# Substitutions in a minibinder against RlpA

The target is the bacterial protein RlpA, a probable endolytic peptidoglycan transglycosylase.

Target sequence: MTRSAENEAELYASKKTGSKLQSGIASYYGKGLHGSRTASGERHNRHEMVAAHRSLPFGTKVKVTNLSNGKEVIVKINDRGPFTRGRVIDLSYGAFSKIENPGKGLTKVKLEVLNSLK

Starting minibinder sequence: QPLSDEERALKIARFAQALIDEGASPEEQARRARRRFNVEDATRLIRRELRETDLEPDIKAFFEAFLRQQ

The two are predicted to dock like this:
Amino acid sequence: MTRSAENEAELYASKKTGSKLQSGIASYYGKGLHGSRTASGERHNRHEMVAAHRSLPFGTKVKVTNLSNGKEVIVKINDRGPFTRGRVIDLSYGAFSKIENPGKGLTKVKLEVLNSLK
Amino acid sequence: QPLSDEERALKIARFAQALIDEGASPEEQARRARRRFNVEDATRLIRRELRETDLEPDIKAFFEAFLRQQ
Repeated sequence: MTRSAENEAELYASKKTGSKLQSGIASYYGKGLHGSRTASGERHNRHEMVAAHRSLPFGTKVKVTNLSNGKEVIVKINDRGPFTRGRVIDLSYGAFSKIENPGKGLTKVKLEVLNSLK
Repeated sequence: QPLSDEERALKIARFAQALIDEGASPEEQARRARRRFNVEDATRLIRRELRETDLEPDIKAFFEAFLRQQ
């Protein structure tokens, strides 16, 4: 009984925390990385709606919401990174530009996975 | 177009991430990185990153292993 109740509370808290743990800082690829081979084997195209994530499977579609202004963009994960604590996604220049002025460099976002891939 | 030091360090970290995904130890990651990249340039970039960036633990372990090897 006690373990079952604790497991249910942990599952509930994990779901809530998991949703909130997909918030963090977004940055974007520098111009010099255009054409570079990504971890998926695709070449990075700064105009395409693509992004890097530490662990999501390549091909995963992610809705990225800028928490300051509510603007959204959908990206495909095709690369790995970022590697700085607090940064959760590196967007292509094109994707970042849809949700924020690139001159700001960084913005706070939340991430929602739209399709789960194995 | 020339890459910034940050972009160059990012490429080194991405190389390690692929090996992390395969289950390679930090020491094996470091051995393979030293064969792939110019060691003197990578050492400078890695030292800068360790000094200036709050790195994820697994990438930090790789960078530290890189610096420990000869």

All structures and outcomes here come from computational prediction, and real binding may differ.

## Design 1: E7D+R14G+L55G

With E7D+R14G+L55G, the minibinder is expected to be a much weaker binder than its parent, the starting sequence. In the parent, Arg14 of helix 1 forms a salt bridge with target Asp79, hydrogen bonds to Tyr29 and the Arg80 backbone, and rests against Phe83. Binder Glu7 lies against target Gly30 and Leu33, while Leu55 only grazes the target. The variant cannot be placed reliably. Removing the arginine side chain is a plausible cause, though the other substitutions may contribute.

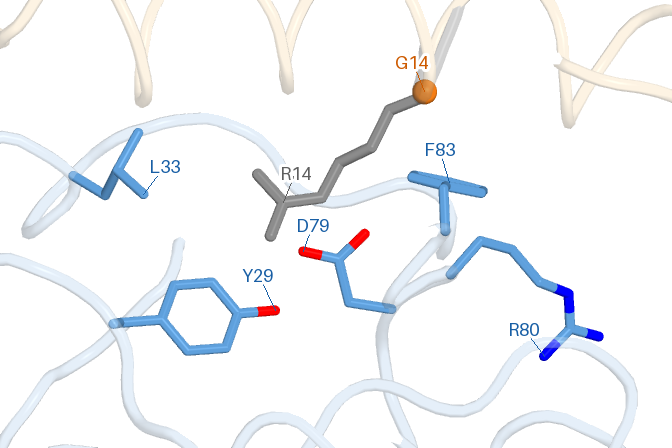
R14G, overlaid on the parent's pose near target Tyr29, Asp79, Arg80 and Phe83, with the old side chain gray, the new residue orange and the target blue. Throughout, dashed lines are the polar contacts of just the one model drawn; the text goes by what most predictions agree on, which may be fewer bonds.

## Design 2: E7N+L10M+I59R

E7N+L10M+I59R is expected to give a much weaker binder, with no dependable pose. Besides changing Glu7, it replaces binder Leu10 and Ile59, which both pack against the ring of target Phe83. Methionine stays hydrophobic, but arginine brings a positive charge to a nonpolar contact in an arginine-rich part of the target, which may be unfavorable.

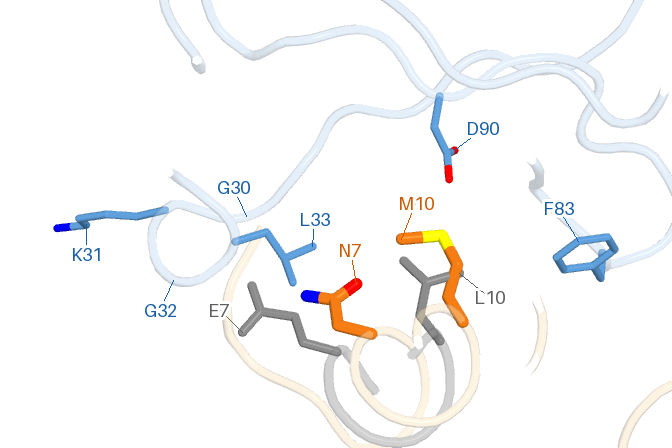
E7N and L10M, shown with target Gly30, Leu33, Phe83 and neighboring residues.

## Design 3: A13L

The single substitution A13L is expected to make a stronger binder. Binder position 13, in helix 1, touches target Phe83 both before and after, and the larger leucine probably covers more of the ring. Elsewhere, binder Ile59 gains contact with target Arg54, while Leu3, Leu10 and Lys11 lose theirs with target Gly32, Phe83 and Leu33, respectively. This design becomes the parent sequence.

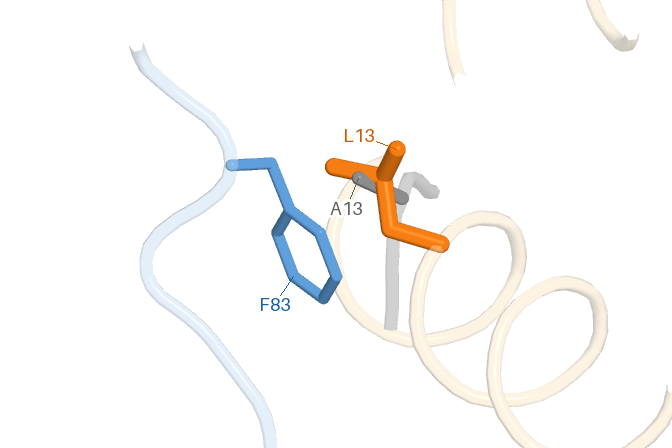
A13L beside target Phe83.

## Design 4: R8K

R8K is expected to produce a weaker binder than the new parent. Binder Arg8, in helix 1, has no consistent contact with the target, and lysine keeps its charge, yet the variant's pose is uncertain. The contacts do not explain this result.

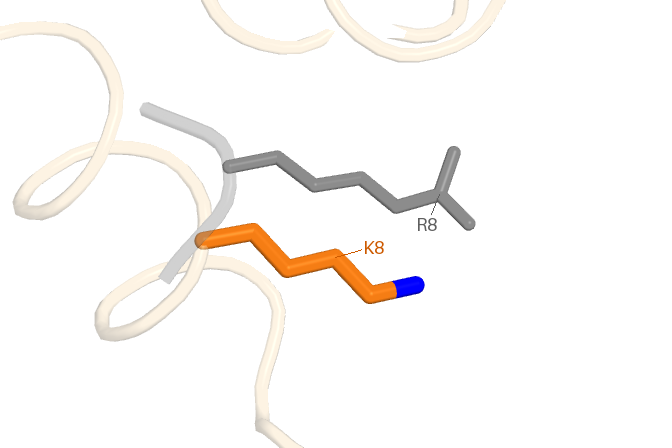
R8K, with no target residue near enough to draw.

## Design 5: E6W+L55V+I59W

Combining E6W+L55V+I59W gives what is expected to be a much weaker binder. In the parent, Glu6 lies against target Leu33, Leu55 brushes Phe83 and Arg85, and Ile59 of helix 4 packs against Arg54 and Phe83. No reliable pose emerges for the variant. Tryptophan may be too bulky at either site, but the substitutions cannot be judged separately.

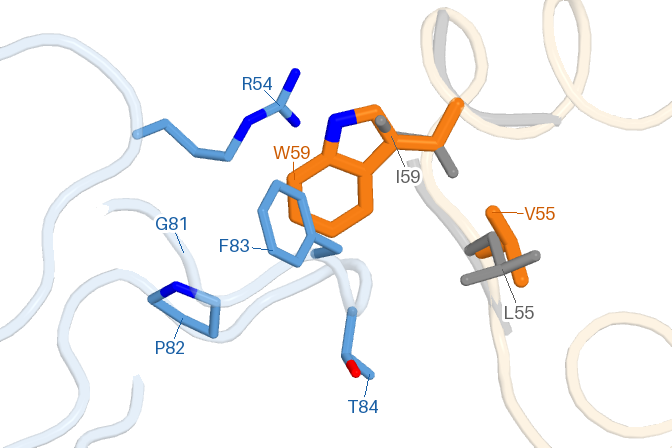
I59W and L55V, overlaid on the parent's pose near target Arg54, Phe83 and Thr84.

## Design 6: A9I+Q17N+E22Q

The design carrying A9I+Q17N+E22Q is expected to be a stronger binder. All three sit in helix 1, but only position 17 steadily contacts the target. Like glutamine, the shorter asparagine hydrogen bonds to target Arg54, including its backbone, while its packing shifts from Arg54 and Arg80 to Phe83. Binder Ile59 loses its contact with Arg54.

A shorter amide may fit better here, although the gain belongs to the set as a whole. All three substitutions enter the parent sequence.

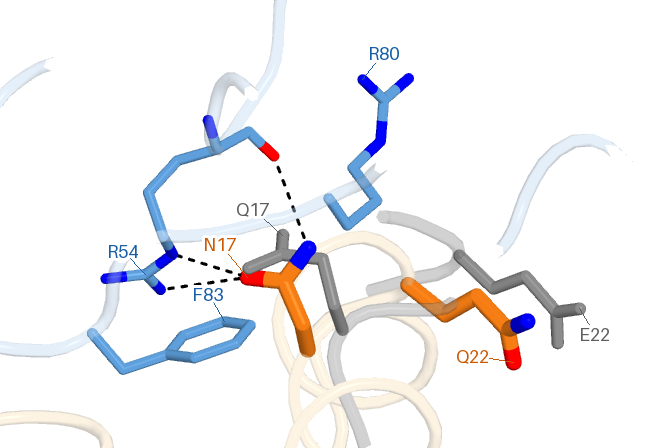
Q17N and E22Q, shown with target Arg54, Arg80 and Phe83.

## Design 7: R14S+T53Q+P57W

A much weaker binder is expected from R14S+T53Q+P57W. In the current parent, Arg14 still pairs with target Asp79, but now hydrogen bonds to the Arg37 backbone and packs against Ala39. Binder Thr53 touches target Thr84, and Pro57 skims Arg85. The variant has no trustworthy pose. Serine lacks the reach and charge for the salt bridge, and replacing proline may also unsettle the start of helix 4.

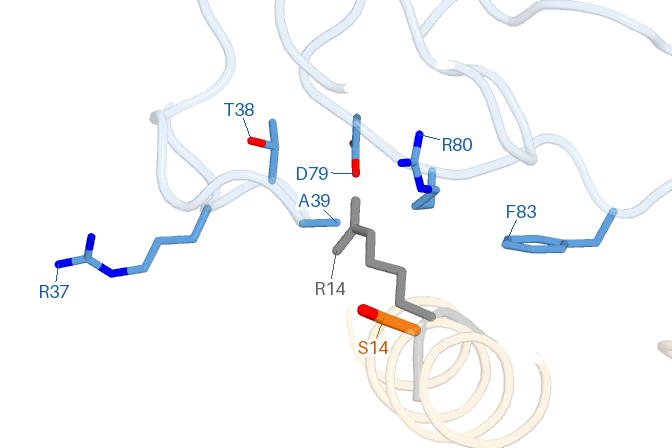
R14S, overlaid on the parent's pose near target Arg37, Ala39, Asp79 and Phe83.

## Design 8: R14Q+D54S+D58E

R14Q+D54S+D58E is expected to be a much weaker binder, and its placement is uncertain. Glutamine is longer than serine but still cannot supply the charge that binder Arg14 offers target Asp79. The design also alters binder Asp54, which lies along target Arg85, and lengthens binder Asp58, the salt-bridge partner of target Arg54. Any of these could account for the loss.

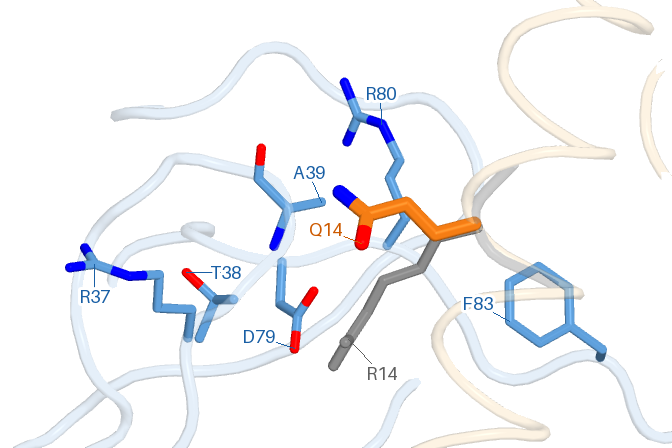
R14Q, overlaid on the parent's pose near target Arg37, Ala39, Asp79 and Phe83.

## Design 9: R8K

Made in the current parent, R8K is expected to yield a much weaker binder. Once more, binder Arg8 has no lasting target contact and the lysine variant has no dependable pose. The arginine might support the binder's own fold, but the interface offers no explanation.

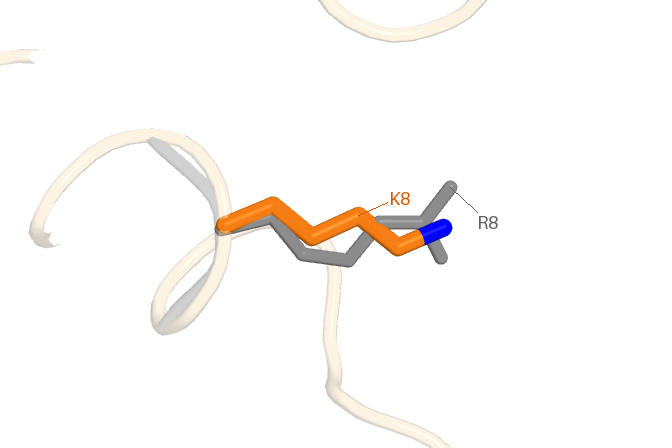
R8K, overlaid on the parent's pose, with no target residue within drawing range.

## Design 10: D54N+L55F

The loop pair D54N+L55F is expected to make a much weaker binder. Binder Asp54 packs against target Arg85, and their backbones share a hydrogen bond, while Leu55 lightly touches target Phe83, Thr84 and Arg85. The variant cannot be positioned with confidence. Asparagine could keep the backbone bond, so the cost may lie in losing a negative charge beside the arginine, or in phenylalanine crowding the loop.

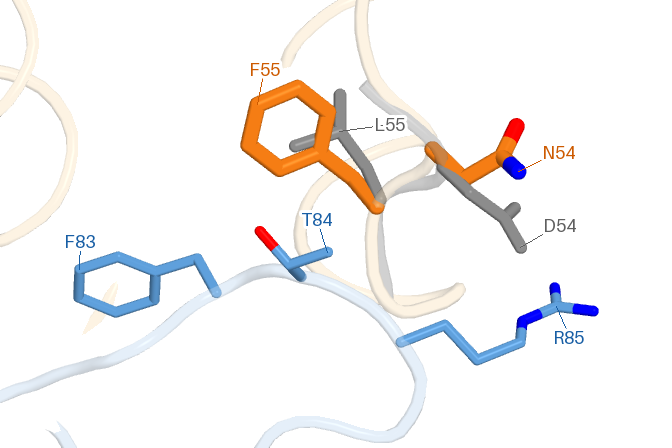
D54N and L55F, overlaid on the parent's pose near target Phe83, Thr84 and Arg85.

## Design 11: R14K+P57Q

With R14K+P57Q, a much weaker binder is expected, again without a reliable pose. Lysine preserves the charge at binder position 14, but lacks the broad guanidinium group that can engage target Asp79 and the Arg37 backbone together. This suggests that charge alone is insufficient, though the loss of binder Pro57 near target Arg85 clouds the inference.

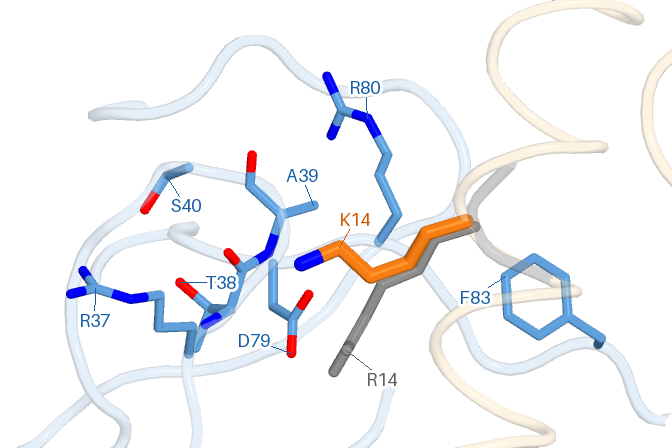
R14K, overlaid on the parent's pose near target Arg37, Ala39, Asp79 and Phe83.

## Design 12: E7L

E7L alone is expected to give a much weaker binder. Binder Glu7 now lies against target Ser36, and the leucine variant has no convincing pose. A hydrophobic side chain may suit this polar spot poorly. The shorter aspartate and asparagine also appeared in designs that fared badly, so glutamate's length may matter too, although neither was tried alone.

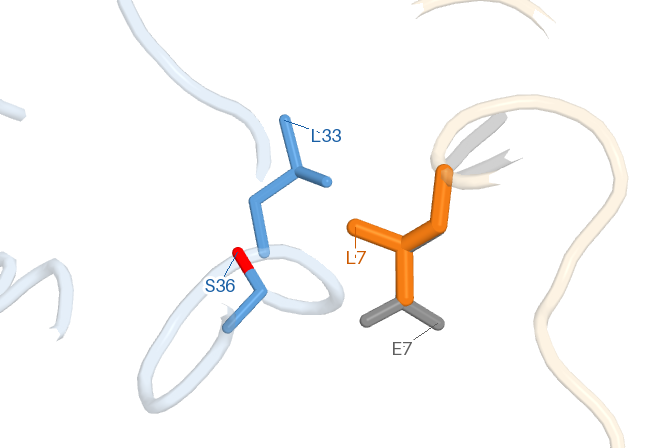
E7L, overlaid on the parent's pose near target Leu33 and Ser36.

## Design 13: N17T+F37Y+I59V

The combination N17T+F37Y+I59V is expected to be a much weaker binder. In the parent, Asn17 hydrogen bonds to target Arg54, both Asn17 and Ile59 pack against Phe83, and the binder's loop residue Phe37 makes no steady target contact. The variant's pose is unresolved. Threonine may not reproduce the amide's hydrogen bonds, and valine may leave a gap beside the ring.

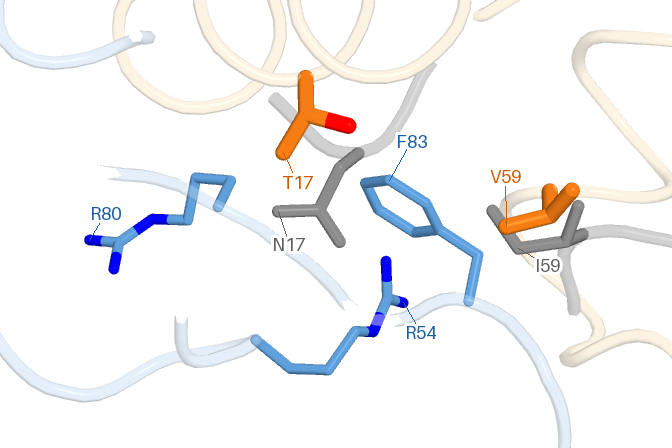
N17T and I59V, shown with target Arg54, Arg80 and Phe83.

## Design 14: E6F+E56D+P57M

E6F+E56D+P57M is expected to result in a much weaker binder that cannot be placed reliably. Binder Glu56 forms a backbone-to-backbone hydrogen bond with target Phe83 and packs against Phe83 and Arg85. Aspartate could in principle keep that bond, but may alter the loop's shape, as may losing the neighboring proline. Phenylalanine in place of binder Glu6, next to target Leu33, is another possible cause.

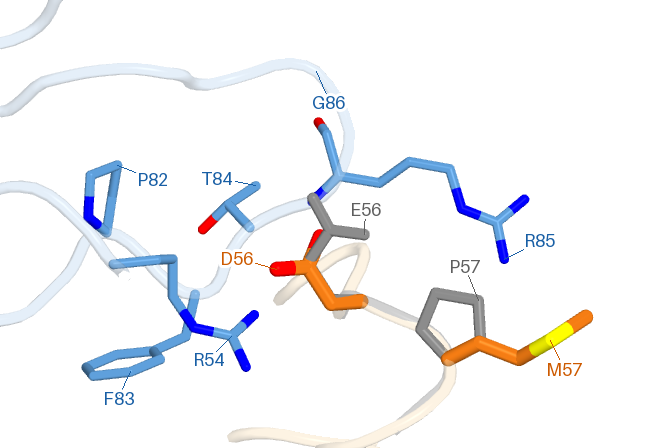
E56D and P57M, overlaid on the parent's pose near target Arg54, Phe83, Thr84 and Arg85.

## Design 15: R36E+F63A

With R36E+F63A, the design is expected to be a much stronger binder. Neither binder position 36, in helix 2, nor 63, in helix 4, steadily touches the target before or after. The gains appear elsewhere: binder Asn17 packs against target Arg54, binder Asp54 forms a salt bridge with Arg85, and binder Glu56 reaches Thr84.

The effect is presumably indirect. Removing a bulky ring may let the helices settle differently, and a more negative binder may suit the target's arginines. Both substitutions join the parent sequence.

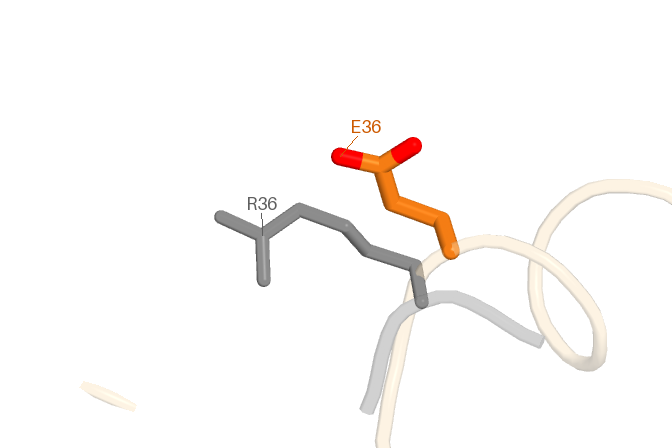
R36E, with no target residue close enough to show.

## Design 16: L13M+E56S

L13M+E56S is expected to be about as strong a binder as its parent. Methionine packs against target Phe83 as leucine does. Ser56 gives up glutamate's packing on target Phe83, Thr84 and Arg85, but keeps the backbone pairing with Phe83 and adds hydrogen bonds to that residue's backbone and to Arg54. Binder Ile59 loses contact with target Arg54. These changes may balance out, and the parent is retained.

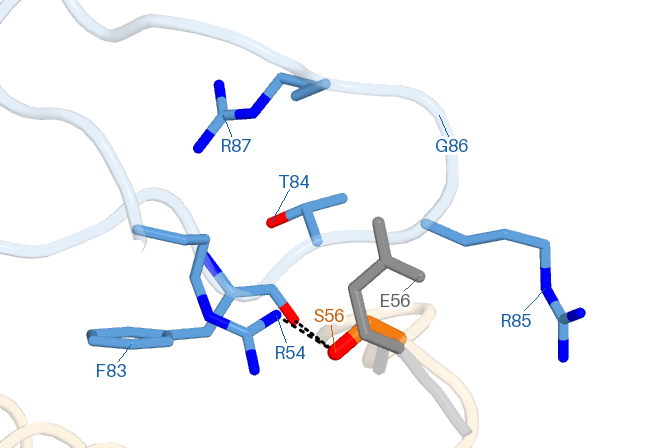
E56S, shown with target Arg54, Phe83, Thr84, Arg85 and neighboring residues.

## The resulting sequence

Design 15 is the best overall, carrying A9I+A13L+Q17N+E22Q+R36E+F63A. It is expected to be a much stronger binder than the starting sequence, and its interface is predicted with confidence.

Final sequence: QPLSDEERILKILRFANALIDQGASPEEQARRARREFNVEDATRLIRRELRETDLEPDIKAFAEAFLRQQ

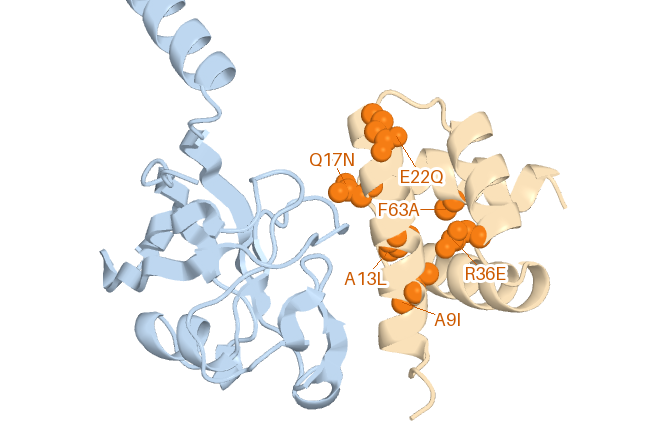
The final complex, with the target pale blue, the binder pale orange and side chains that differ from the start as orange spheres.

## What RlpA wants from a binder

The predictions favor surrounding target Phe83 with binder positions 13, 14, 17, 56 and 59. Position 13 does better with leucine than alanine, and methionine appears tolerable. Isoleucine is the best-supported choice at 59, since designs with arginine, tryptophan or valine there fare badly, though each carries other substitutions.

Around this ring, the predictions favor polar partners: Arg14 for target Asp79 and the Arg37 backbone, Asn17 and Asp58 for target Arg54, and binder Asp54 for target Arg85. Binder positions 54 and 56 also pair with the target's backbone, and 56 appears to accept glutamate or serine. At the edge, binder Glu6 and Leu10 meet target Leu33, and Glu7 meets Ser36.

The clearest substitutions to avoid are E7L and R8K, each unfavorable alone. Replacing binder Arg14, Asp54, Leu55 or Pro57 also looks risky, on evidence from combinations only. Positions away from the target deserve attention as well, since the largest predicted gain comes from R36E+F63A, a pair with no steady contact of its own.